Biochemist: An arginine projects from a strand at this site on the target, a nuclear transport factor 2 family protein from Kribbella.

The target reads: MTTQNKQLVQRALAELIGEGGVAAVEPLLSDDFRHHRPDGLIRDKTEWLNDVGNALDPLKDMKVDILHILSDADHVVLHTHRHLPDDGPSIAVVDIIRLADNRITEAWELLEPLAEADAHLTWWDR

The starting minibinder reads: NPSLKLSKEQKEKHREKMKKNYDRMMKRLKKHGNGALDKMAKQLKKQYDKFMDKYDNNPDPTYLDVRAFYYFIIMLFFGSGPSADAFR

In silico complex, binder last:
């Protein structure tokens, strides 16, 4: 159960950033899929697939490093670093993903910029 | 302490880095250009110009201003596209 959920999430990520793209991810999502953006907006399946599909071309050759993938019951936590090869901005991402019936049904995303961390993480004395 | 101010040197240093990142992202949008990506590029330019006008005219910028820029860029490209106006 938990191993199967982690494998589905890993497959979804691989398809999304690989050759399969949005078309390969669509069948892995439930019809009532909802995505919770870091800014609090919620996107349904159609909206999210369209938004991501538009973003994938500008993110071509993005590298994704999986730091942790953890599961409990029907949730998976995916902790990644993502960056562009041309020294563009890098980010840390945490996705919390709910699954049911071998489909991804809901996701919450947290983002933290890694670029210029010294500028915005100096609130403790270094 | 989120109230820490940027020095004049830090303000200019971050301005240069923010512009460099904007130029790189705009280059990627133009390289892959289509109808949807042209709309995204117009949105990116509009928000960048608005952000930089506010930043340049702010005599006392802080680390939160720099974070807002990178959060905006990240939301545009990594966080499911350009549906939010983070700088309204």
């Amino acid at each position: 159960m938990t191993t199967q959920n982690k494998q589905l999430v890993q497959r979804a990520l691989a398809e999304l950033i690989g050759e399969g793209g949005v078309a390969a991810v669509e069948p892995l999502l439930s019809d009532d899929f909802r995505h919770h953006r870091p800014d609090g907006l919620i996107r349904d399946k159609t909206e999210w697939l369209n938004d991501v599909g538009n973003a994938l071309d500008p993110l071509k050759d993005m590298k994704v490093d999986i730091l942790h993938i953890l599961s409990d019951a029907d949730h998976v936590v995916l902790h990644t670093h993502r960056h562009l090869p041309d020294d563009g901005p890098s980010i840390a991402v945490v996705d919390i993903i709910r699954l049911a019936d071998n489909r991804i049904t809901e996701a919450w995303e947290l983002l933290e910029p890694l670029a210029e961390a010294d500028a915005h993480l100096t609130w403790w004395d270094r | 302490n989120p109230s820490l101010k940027l020095s004049k040197e830090q303000k200019e240093k971050h301005r240069e880095k923010m512009k460099k990142n904007y130029d790189r992202m705009m280059k990627r949008l133009k390289k892959h250009g289509n109808g949807a990506l042209d709309k995204m590029a117009k949105q990116l330019k509009k928000q960048y110009d608005k952000f930089m006008d506010k930043y340049d005219n702010n005599p006392d910028p802080t680390y939160l201003d720099v974070r807002a820029f990178y959060y905006f860029i990240i939301m545009l490209f990594f966080g499911s596209g350009p549906s939010a106006d983070a700088f309204r």

What is the evidence?

Structural biologist: Structures and outcomes are all computed, with nothing measured in a lab. Each step alters the best binder so far, the reference.

Biochemist: Should I prioritize Y63F, F77Y and F78I together? Tyr63 touches the target's Ala119, His120 and Trp123, Phe77 its Pro58 and Leu59, and Phe78 its Leu59, Met62 and Ile91.

Structural biologist: Not particularly; predicted binding is about unchanged. Phe63 keeps only Ala119, Tyr77 adds the target's Leu84, and Ile78 meets its Leu59 and Leu111. Gains may offset losses.

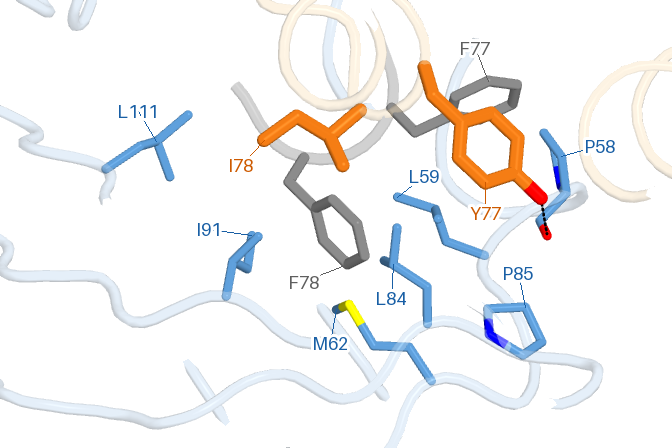
F78I and F77Y near target Pro58, Leu59 and Ile91, with old side chains gray, new ones orange and target residues blue. Each close-up shows one of several predicted models, with close polar atoms joined by dashes; a bond that most other predictions lack is treated as absent in the text.

Biochemist: Do L4I, S83G and A84S help or harm? Leu4 grazes the target's Thr122, Ser83 hydrogen-bonds to its Arg37, and Ala84 has no steady partner.

Structural biologist: Neither, in the prediction. Ile4 and Gly83 lose contact, but Ser84 takes over the Arg37 bond, perhaps compensating.

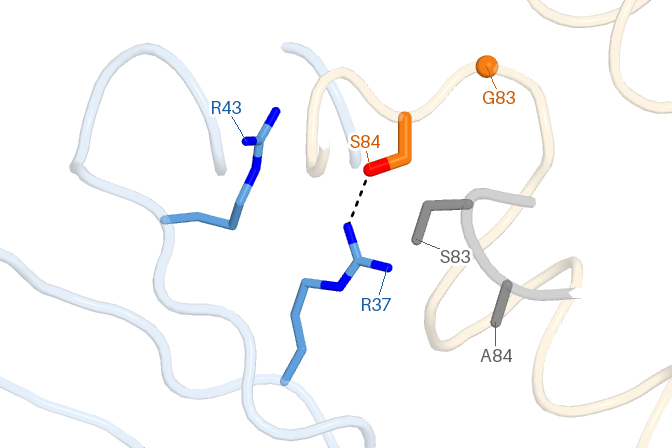
A84S and S83G near target Arg37 and Arg43.

Biochemist: Is A36G a gain-of-binding variant? Ala36 just brushes the target's Asn54.

Structural biologist: No, it is predicted to be neutral. Gly36 gives up a contact that probably matters little.

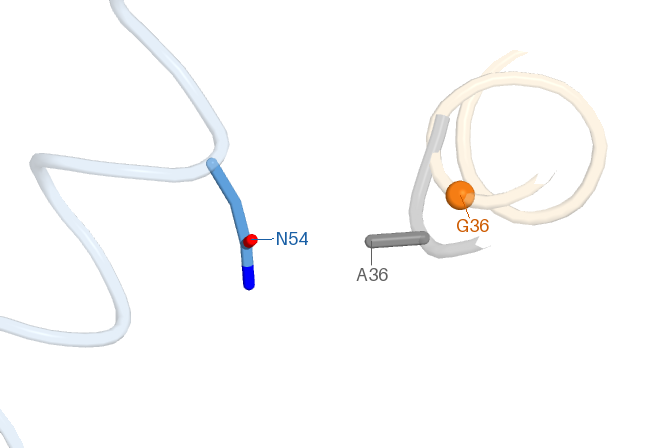
A36G beside target Asn54.

Biochemist: Should I prioritize G79Y? Gly79, in the binder's third helix, scarcely reaches the target's Arg37.

Structural biologist: Yes, predicted binding rises, making this the reference. Tyr79 lies against the target's His35, Arg37 and Pro38 and hydrogen-bonds to its Glu109. The ring likely covers surface that glycine leaves bare, with the hydroxyl anchoring it.

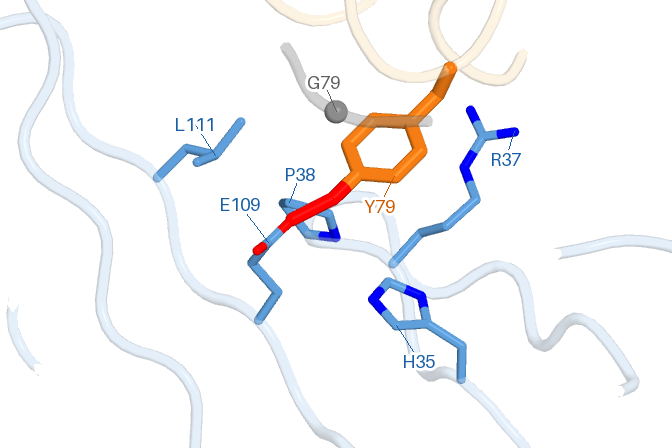
G79Y among target His35, Arg37, Pro38 and Glu109.

Biochemist: Does Y63N help or harm? Tyr63 now rests on the target's Ala119.

Structural biologist: Neither, by the model. Asn63 bonds to Ala119's backbone and touches the target's His120, so a ring seems dispensable here.

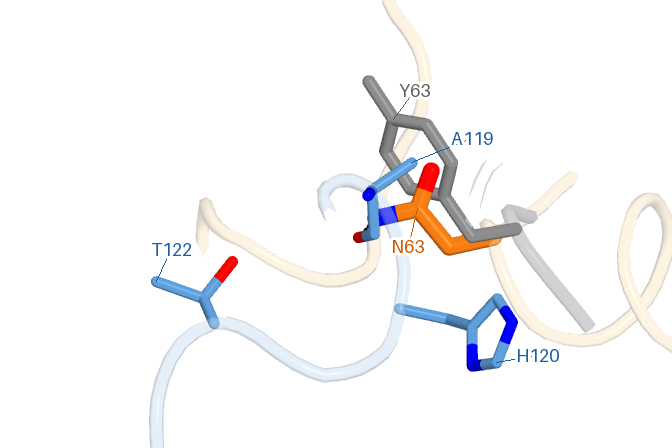
Y63N near target Ala119 and His120.

Biochemist: Is Y79R with A86R a gain? Tyr79 has the contacts you just described; Ala86 has no stable ones.

Structural biologist: No, the pair loses predicted binding. Arg79 turns to the target's Asp51 and Ala55, abandoning Glu109, while Arg86 sits near its Arg43. Lost ring packing, charge repulsion or both could be responsible.

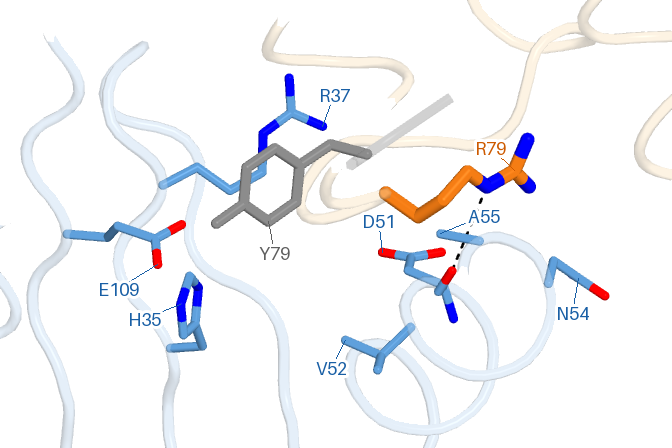
Y79R with target Arg37, Asp51, Ala55 and Glu109.

Biochemist: Would you prioritize R24S with M40R? Arg24 skims the target's Asp86 and Asp87, and Met40 holds nothing steadily.

Structural biologist: Yes, computed binding rises, and both enter the reference. Ser24 hydrogen-bonds to the target backbone at Asp86 and Gly88, and Arg40 at Asn54. Serine may let the first helix settle against that acidic loop, but the credit cannot be divided.

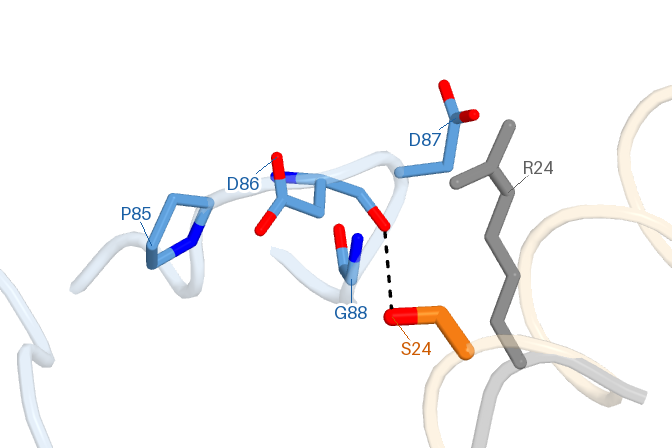
R24S beside target Asp86, Asp87 and Gly88.

Biochemist: Tell me plainly whether H32Y helps or harms. His32 leans on the target's Asp57.

Structural biologist: Neither, as modelled. Tyr32 also reaches the target's Lys60, apparently to little benefit.

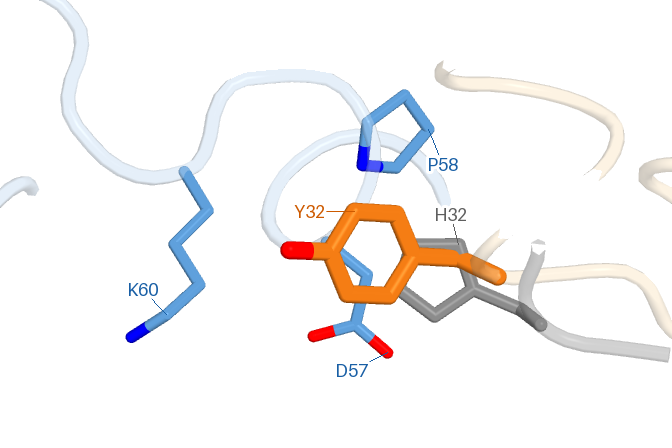
H32Y near target Asp57 and Lys60.

Biochemist: Do K17R and L37A gain binding? Lys17 forms a salt bridge with the target's Glu116, and Leu37 touches its Pro58.

Structural biologist: No, the prediction is neutral. Arg17 preserves the bridge. Ala37 loses Pro58, but the binder's His32 picks it up, possibly compensating.

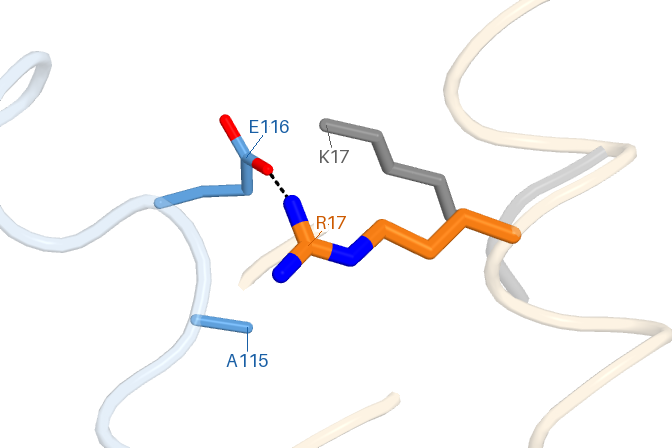
K17R near target Ala115 and Glu116.

Biochemist: Are L29E and V66L worth prioritizing? Leu29 sits against the target's Pro58, and Val66 grazes its Ala119.

Structural biologist: No, expected binding falls. Glu29 hardly reaches Pro58, and Leu66 has no steady contact. A carboxylate probably suits the nonpolar proline ring poorly, though neither substitution is isolated.

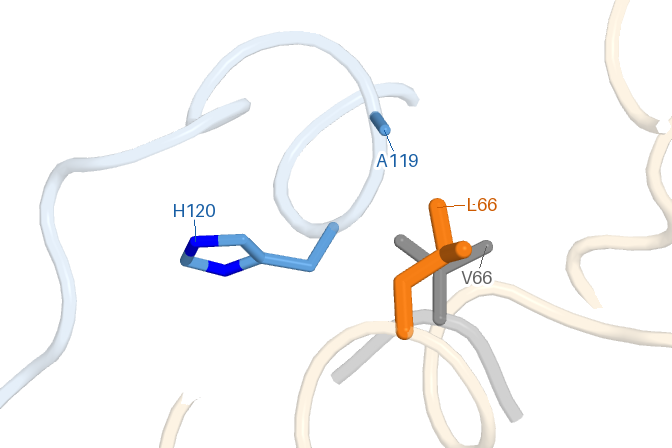
V66L near target Ala119 and His120.

Biochemist: Does F77W help or harm? Phe77 nestles against the target's Pro58, Leu59 and Leu84.

Structural biologist: It is predicted to harm. Trp77 keeps those partners, but the binder shifts and its Phe78 loses the target's Pro89. The larger ring may crowd the site.

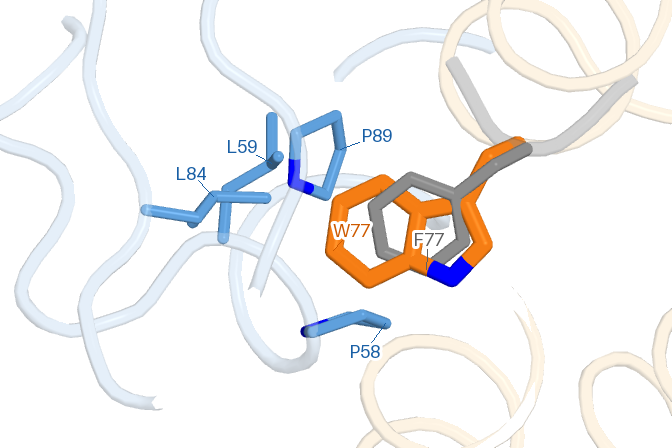
F77W among target Pro58, Leu59, Leu84 and Pro89.

Biochemist: Do K17Y, R40S and F78I make a gain-of-binding variant? Lys17 pairs with the target's Glu116, Arg40 bonds to its Asn54 backbone, and Phe78 contacts its Leu59, Leu84, Pro89 and Ile91.

Structural biologist: No, the predicted loss is large. Tyr17 touches Glu116 without a salt bridge, Ser40 loses contact, and Ile78 only brushes the target's Ile91 and Leu111. F78I is tolerated in the first step's combination, so the damage may be cumulative.

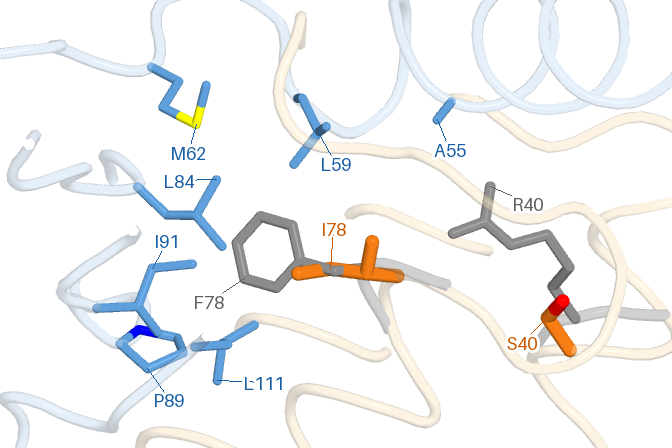
F78I and R40S with target Ala55, Leu59, Ile91 and Leu111.

Biochemist: Should I prioritize N21E with R40M? Asn21 and Arg40 hydrogen-bond to the target backbone at Asp87 and Asn54, respectively.

Structural biologist: No, modelled binding falls. Both bonds disappear, and Glu21 brings negative charge toward an acidic loop. Either substitution could explain it.

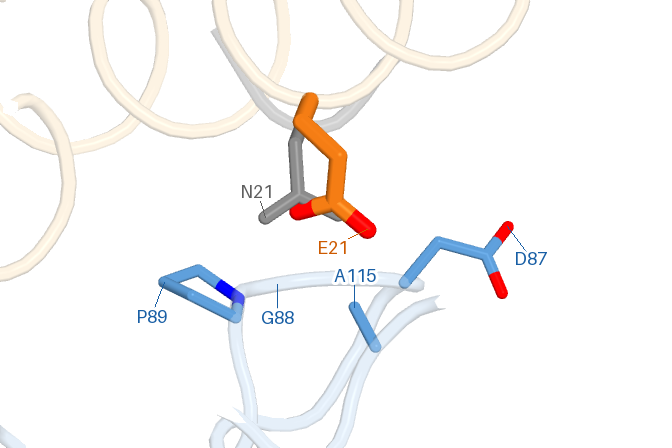
N21E near target Asp87, Gly88 and Pro89.

Biochemist: Is H14M helpful or harmful? His14 rests against the target's Glu116.

Structural biologist: Neither, in the model. Met14 makes the same contact, suggesting that packing suffices.

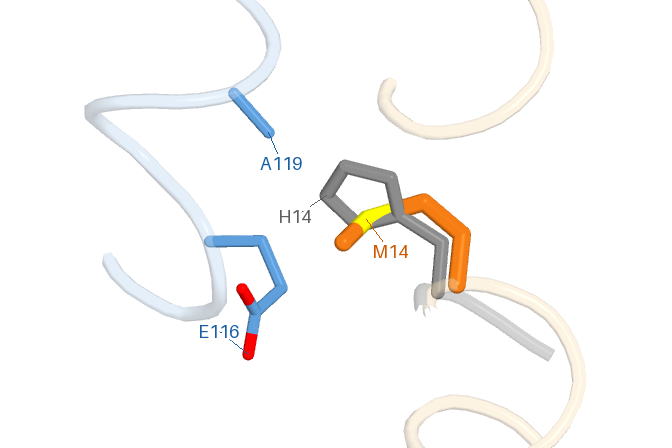
H14M near target Glu116 and Ala119.

Biochemist: Does F77M count as a gain? Phe77 still meets the target's Pro58, Leu59 and Leu84.

Structural biologist: Yes, it gains predicted binding and becomes the reference. Met77 only lightly touches the target's Ala55, Pro58 and Leu59, so its own contacts do not explain this. The binder shifts, its Met25 reaching the target's Leu84 and its Arg28 pairing with Asp61. A slim, flexible chain may allow better seating than a ring.

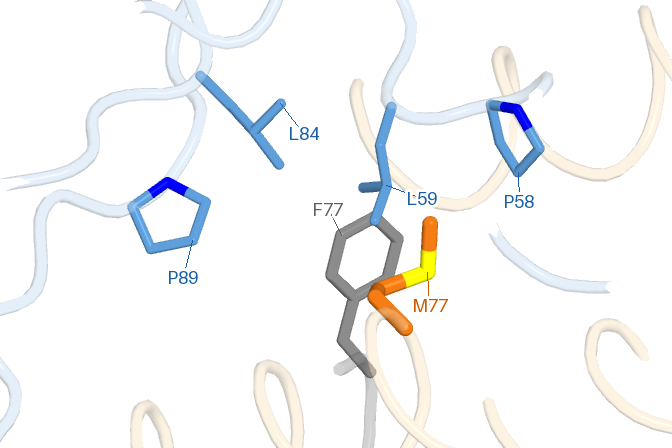
F77M among target Pro58, Leu59 and Leu84.

Biochemist: Should I prioritize P2L? Pro2, in the binder's N-terminal loop, has no steady partner.

Structural biologist: No particular reason; predicted binding holds level. Leu2 finds no partner either.

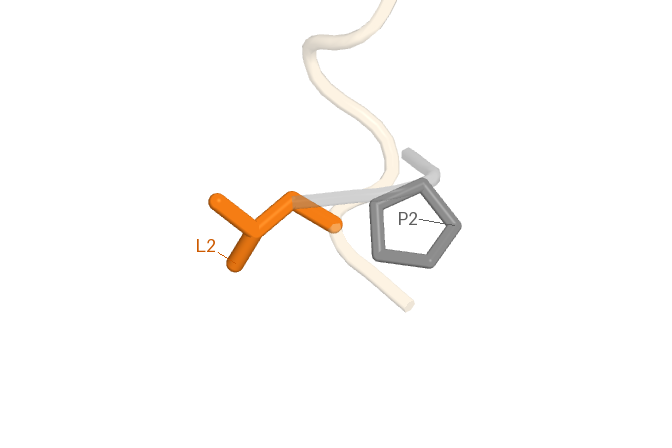
P2L, with no target residue close enough to draw.

Biochemist: Does P2L with N21T and P82V help or harm? Pro2 is free, Asn21 bonds to the target's Asp87 backbone, and Pro82 touches its Leu41.

Structural biologist: It helps in the prediction, and all three join the reference. Leu2 now meets the target's Trp123, Thr21 keeps the backbone bond, and Val82 grazes the target's Arg37. Since P2L alone is neutral, the gain presumably needs at least one of the others.

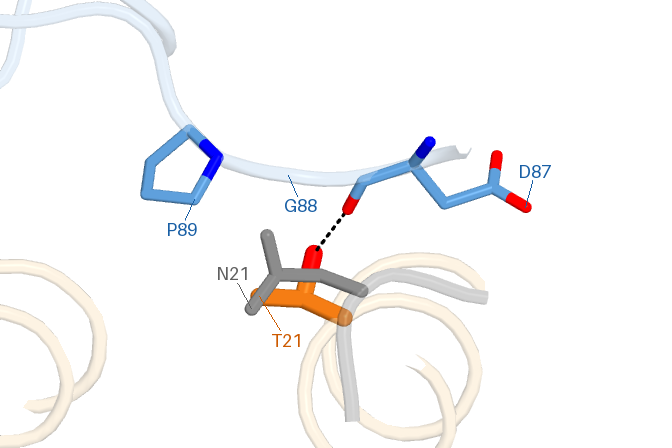
N21T near target Asp87, Gly88 and Pro89.

Biochemist: Is S80G with A84K a gain? Ser80 hydrogen-bonds to the target's Arg37 and Asp51, while Ala84 has no lasting contact.

Structural biologist: Yes, computed binding improves, giving a new reference. Neither new residue holds the target steadily, so direct contacts offer no explanation. Glycine might relax the binder's loop, or lysine complement the acidic target.

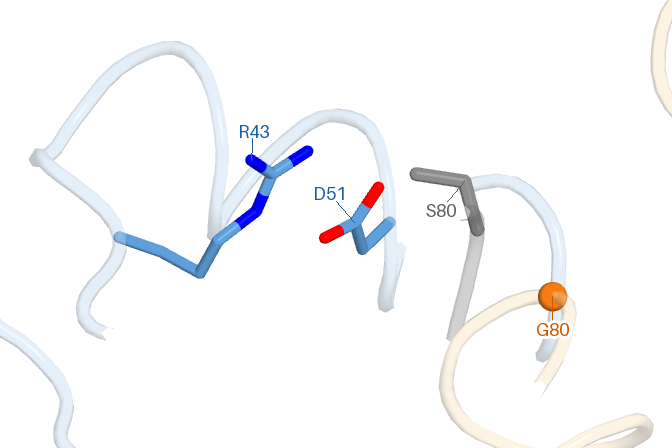
S80G near target Arg43 and Asp51.

Biochemist: Which design comes out best?

Structural biologist: That one, predicted to bind far better than the start, with a confidently modelled interface. It carries P2L, N21T, R24S, M40R, F77M, G79Y, S80G, P82V and A84K.

Its sequence is: NLSLKLSKEQKEKHREKMKKTYDSMMKRLKKHGNGALDKRAKQLKKQYDKFMDKYDNNPDPTYLDVRAFYYFIIMLMFYGGVSKDAFR

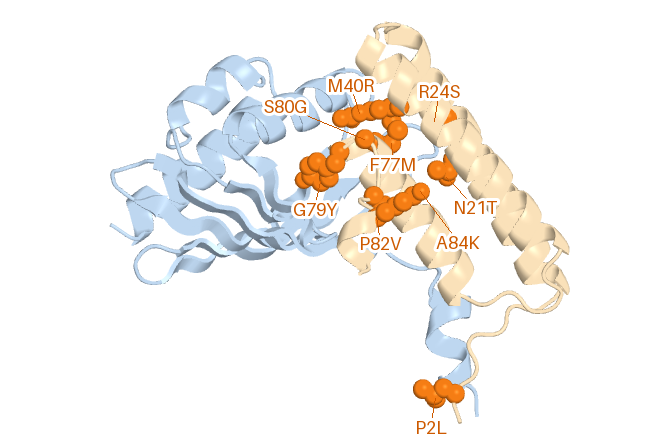
The final complex, target pale blue and binder pale orange, with side chains that differ from the start as orange spheres.

Biochemist: So what does this target want?

Structural biologist: The predictions favor a largely nonpolar third helix. Binder Ile74 and Phe78 cover the target's hydrophobic patch around Ile91, with flexible Met77 against its Leu59. Tyr79 supplies a ring for the target's His35 and Arg37 and a hydroxyl for its Glu109. The choices at 77 and 79 have the clearest support, each from a single substitution.

Around that core, they favor small polar residues at binder positions 21 and 24 for the target's Asp87 backbone, leucine at 29 for its Pro58, and arginine at 40 near its Asp51 and Asn54, though this evidence comes from combinations. Binder Lys17, Arg28 and Arg67 pair with the target's Glu116, Asp86 and Glu112, while positions 14, 32, 36 and 63 tolerate the replacements tried.

They argue against tryptophan at 77 and, less certainly, against glutamate at 21 or 29, arginine at 79 or 86, and giving up Lys17, Arg40 and Phe78 together.